# Side-chain requirements of a helical minibinder against a Bacillus cereus group protein

A phenylalanine near the C-terminus of the target lay against both ends of the binder at once, marking one edge of a long site that mixed hydrophobic and charged side chains. The target was the group-specific protein from the Bacillus cereus group, and the binder was a 63-residue minibinder of two helices joined by a loop. Nothing was tested in the laboratory, so all structures and effects on binding are computed predictions.

Target sequence: MKKIEITVSDKTFEQMEKLVEDLQNLLDSDTVEHRPVTKDFIISDAINSAYLKKFSPNPMNIVLIQHSFMQLLDLIEEQKAINRQFPIADLSDVEVTPLKIINALIEKDYNRLHNISQFENISDDDLPI

Starting binder sequence: PSLEERFAAELLRYHQLSFVLRAFQAWFNEGEEKYGKRVEELMPEVARQAKIVMSLYAQLKAQ

That phenylalanine was target F119. The binder's first helix ran from it past target L113, L23 and L27 to R35, and the second returned by way of target V32 and P128. Each candidate carried one binder mutation and was compared with its parent, the best design up to that point.

## L60M

Replacing leucine with methionine near the end of the second helix left predicted binding essentially unchanged. Binder L60 had rested against target F119, whereas the more flexible methionine found no lasting partner, and binder Y57 also lost its contact with F119. This edge of the interface apparently tolerated some loosening. The starting design remained the parent.

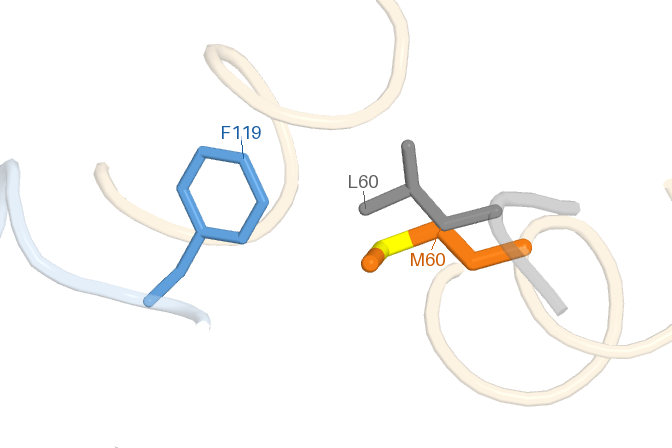
L60M beside target F119, with the old side chain in gray, the new one in orange and the target in blue. Dashes in these pictures mark polar contacts in a single prediction; only those that persist from model to model count as bonds in the text.

## H15R

The H15R candidate, altered midway along the first helix, ranked lower and was dropped. The histidine had lain against target R112 and D126 and formed a hydrogen bond to the D126 backbone. The arginine could not be placed reliably. A longer, positively charged side chain may have been unable to reproduce that compact arrangement, particularly beside another arginine.

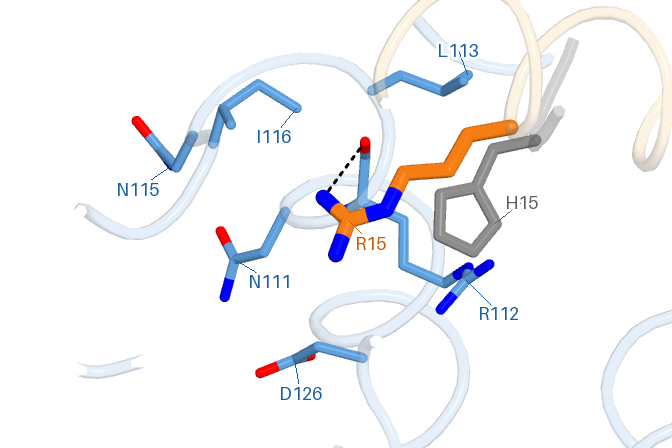
H15R among target residues including R112, L113, I116 and D126.

## F24I

With F24I, further along the first helix, the design ranked level with its parent. The phenylalanine had covered target L27 and D30, while the smaller isoleucine only grazed L27. Binder V20 lost target L27, but binder F7 gained target I122, and binder Y57 exchanged its contact with target F119 for a hydrogen bond to D124. These gains may have offset the losses. The mutation was not kept.

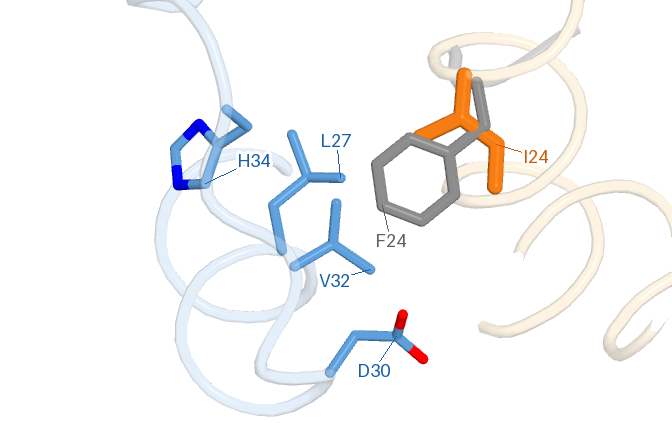
F24I with target L27, D30, V32 and H34.

## A23G

A23G, also in the first helix, was expected to give a weaker binder. The alanine methyl group had fitted against target L23 and F41, and glycine retained only a marginal contact with F41. The shifts elsewhere matched those seen with F24I, with an added contact between binder A26 and target F41. The likely costs were therefore the missing methyl group and the tendency of glycine to destabilize a helix. Alanine stayed.

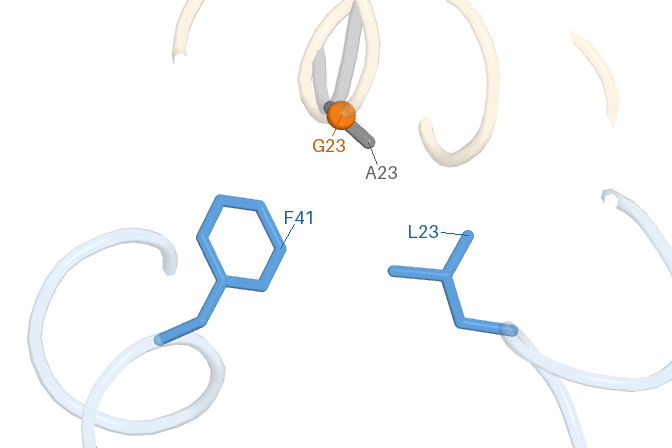
A23G next to target L23 and F41.

## N29Q

Predicted binding was improved by N29Q, near the end of the first helix. The asparagine had only brushed target I62, and the glutamine had no consistent target contact in this candidate. The sole gain was distant, between binder F7 and target I122, so the local contacts did not explain the result. Glutamine generally suits a helix better than asparagine does, which may have helped. This candidate became the parent.

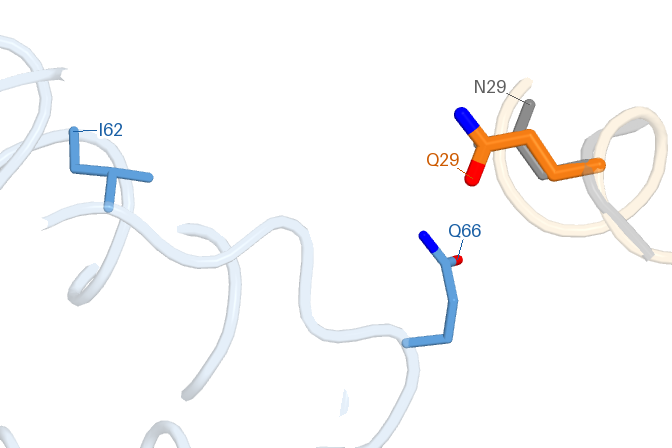
N29Q with target I62 and Q66.

## Y35K

Introducing Y35K early in the second helix reduced predicted binding. The tyrosine had lain along a target loop, touching V32 and H34 and hydrogen bonding to the backbone of R35. Lysine formed a hydrogen bond to the backbone of target E33 but did not replace the packing of the ring. Nearby, binder A23 moved from target L23 to L27, binder V20 lost L27, and binder F24 gained target V32. A hydrogen bond alone seemed insufficient at this loop, and tyrosine was retained.

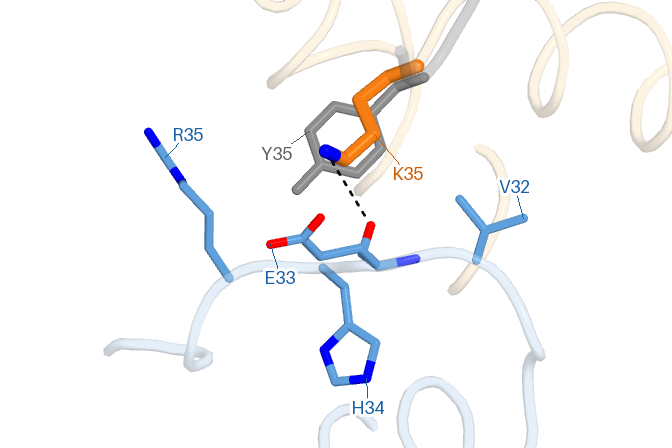
Y35K alongside target V32, E33, H34 and R35.

## S55A

S55A, in the second helix, made no appreciable difference to the ranking. Neither serine nor alanine held a contact with the target. Although alanine favors helices, any such benefit did not register here, and the mutation was not carried forward.

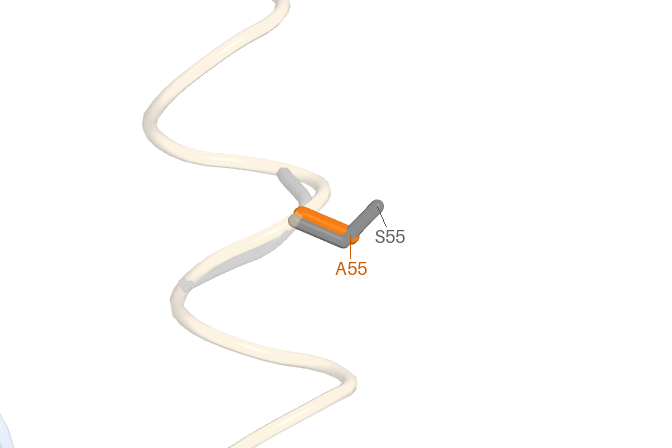
S55A, with no target residue near enough to be drawn.

## Y35W

A tryptophan at binder position 35, Y35W, ranked below the parent. It touched target H34 but lost the tyrosine's contact with V32 and its backbone hydrogen bond. On the first helix, binder V20, A23 and F24 also parted from target L27, L23 and D30, respectively. Together with Y35K, this suggested that the loop suited the particular combination of a moderately sized ring and a hydroxyl group. Tyrosine again stayed.

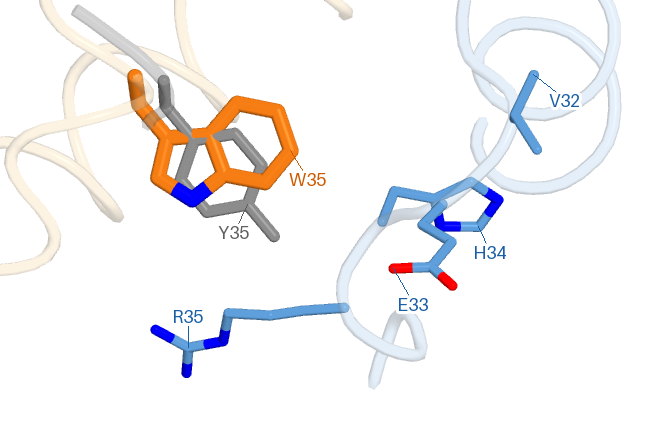
Y35W with target residues V32 through R35.

## Q16L

The Q16L candidate, mutated in the middle of the first helix, was expected to be a much weaker binder and was discarded. Glutamine had leaned on target L26, but no dependable placement emerged for leucine. With target leucines nearby, a hydrophobic replacement might have seemed a natural fit, and the contacts did not reveal why the penalty was so large.

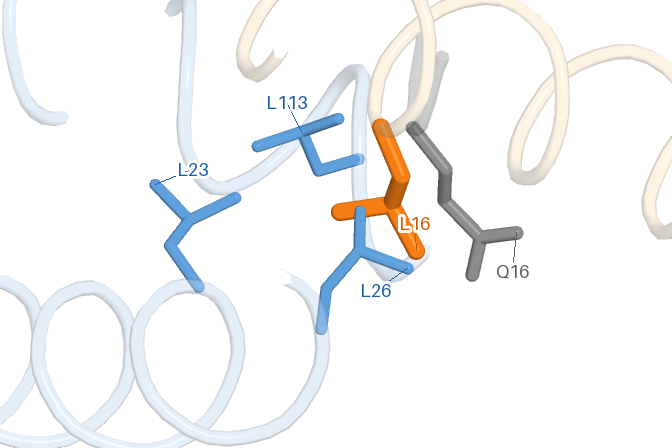
Q16L near target L23, L26 and L113.

## Q16R

Arginine at the same position, Q16R, left predicted binding about where it had been. It preserved the contact with target L26. Glutamine and arginine both have a flexible, unbranched stem ending in a polar group, whereas leucine forks into a nonpolar tip. One reading of both results was that the stem packed against L26 while the tip needed to remain solvated. The parent kept glutamine.

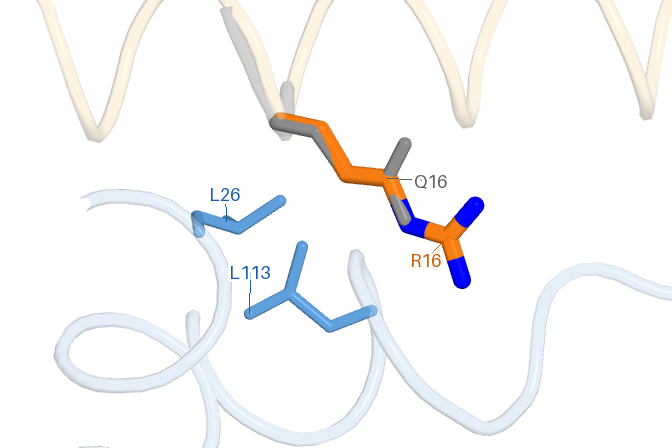
Q16R near target L26 and L113.

## A8E

The design ranked lower with A8E, early in the first helix. Both alanine and glutamate contacted target I116, but binder L11, one turn away, lost its contact with target I122. A bulkier, charged group was probably a poor match for this hydrophobic patch and may have disturbed the neighboring packing. The mutation was rejected.

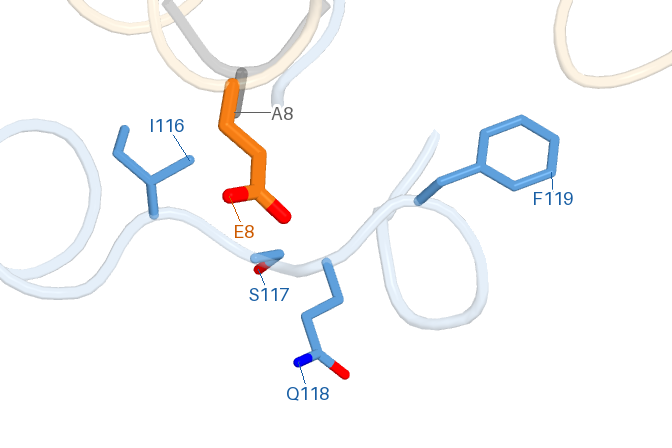
A8E with target I116, S117, Q118 and F119.

## A47E

A47E, in the middle of the second helix, was expected to produce a stronger binder. Alanine had made no regular contact with the target, and glutamate only just reached target M60. Binder F7 and V20 meanwhile lost their contacts with target I122 and L27, so the contacts offered no clear explanation. In contrast to position 8, this more peripheral site may have left the charge comfortably solvated. The new parent was N29Q+A47E.

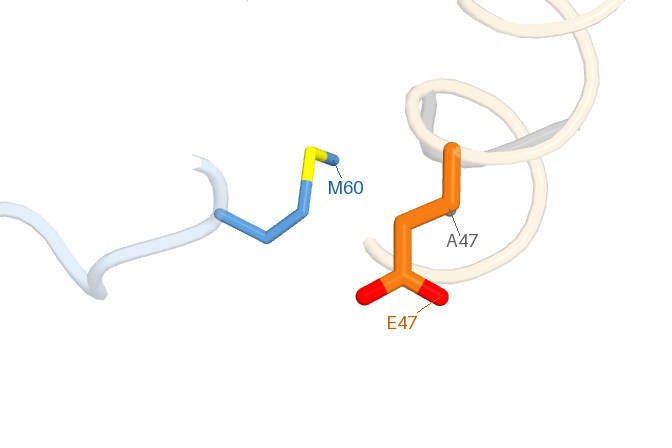
A47E beside target M60.

## F19L

Predicted binding was reduced when F19L shrank a central side chain of the first helix. The phenylalanine had spanned a hydrophobic pocket formed by target L19, L23, I42 and L113, of which leucine reached only L23. Contacts around target H34 were rearranged, and binder E4 and F24 lost target F119 and D30, respectively. The pocket appeared to need the size and reach of the ring, since hydrophobicity alone did not suffice. Phenylalanine was retained.

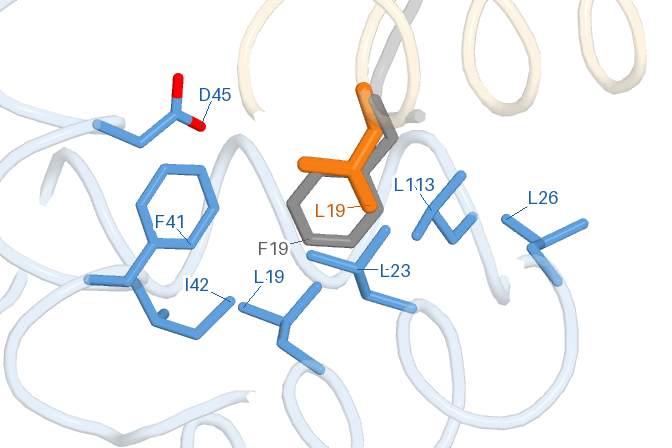
F19L among target residues including L19, L23, I42 and L113.

## K61R

The conservative exchange K61R, at the end of the second helix, ranked about the same as the parent. Lysine had touched target F119, while arginine settled on no target residue. Far away, binder Q29 gained a contact with target V63. As with L60M, a contact between this helix end and F119 seemed dispensable. The parent was not replaced.

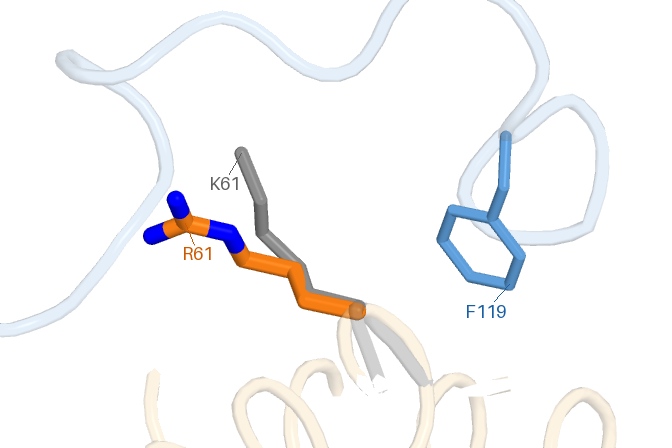
K61R beside target F119.

## F7L

Near the start of the first helix, F7L had no clear effect on predicted binding. In the parent, the phenylalanine lay against target L127. Leucine met target I122 instead, and binder A8 gained a contact with target S117. The substitution that had been costly at binder position 19 was thus tolerated here, perhaps because leucine could find an alternative hydrophobic partner. It was not adopted.

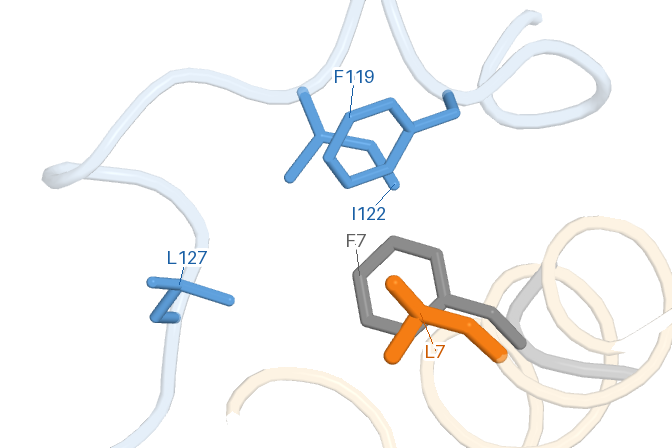
F7L with target F119, I122 and L127.

## V46L

The V46L candidate, changed in the middle of the second helix, ranked higher than its parent. Valine had lacked a stable target contact, whereas the longer leucine packed against target M60. Binder L21 gained target I62, and binder F7 and V20 recovered their contacts with target I122 and L27. The added reach plausibly extended the hydrophobic interface, and leucine's greater preference for helices may also have contributed. The mutation was kept.

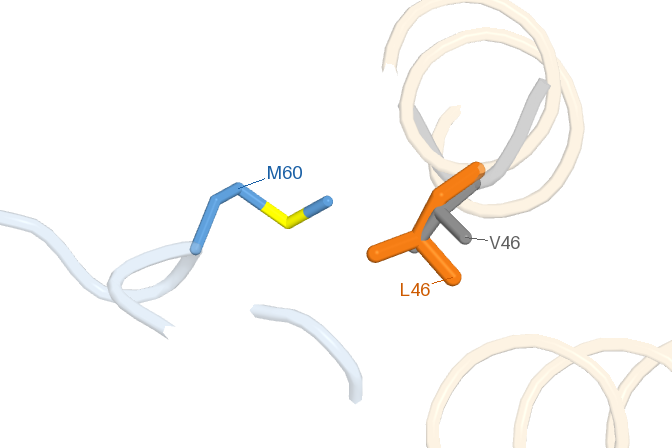
V46L beside target M60.

## N29Q+V46L+A47E

The best design overall combined N29Q+V46L+A47E. It ranked far higher than the starting design, and its interface was predicted with confidence.

Final binder sequence: PSLEERFAAELLRYHQLSFVLRAFQAWFQEGEEKYGKRVEELMPELERQAKIVMSLYAQLKAQ

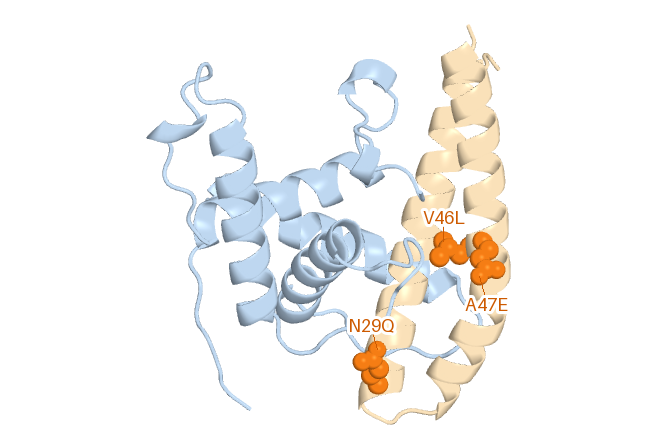
The whole final complex, with the target in pale blue, the binder in pale orange and the side chains of N29Q+V46L+A47E as orange spheres.

All the retained mutations lay at positions that had originally made little or no contact with the target. In the final model, binder M43, L46 and A50 gathered around target M60, while binder L21, R22 and Q25 met target I62. Binder Q29 now touched target L64 and hydrogen bonded to its backbone, an interaction absent when the glutamine was first introduced.

The predictions favored a binder that preserved the center of the first helix: a large aromatic ring at position 19, alanine at 23, histidine at 15, and a flexible, polar-tipped side chain at 16. They also preferred alanine to glutamate at position 8, and tyrosine at 35 against the target loop from V32 to R35. Salt bridges joined binder R22 to target D45, binder E30 and E32 to target R35, and binder R38 to target D30 in both the starting and final models, although no mutation tested them. Binder positions 7, 24, 55, 60 and 61 accepted the modest substitutions tried without a predicted gain.

The changes to avoid, according to the predictions, were leucine at binder position 16 above all, smaller side chains at 19 or 23, arginine at 15, glutamate at 8, and lysine or tryptophan at 35. With that core intact, they favored glutamine at 29, glutamate at 47, and a leucine at 46 long enough to reach target M60.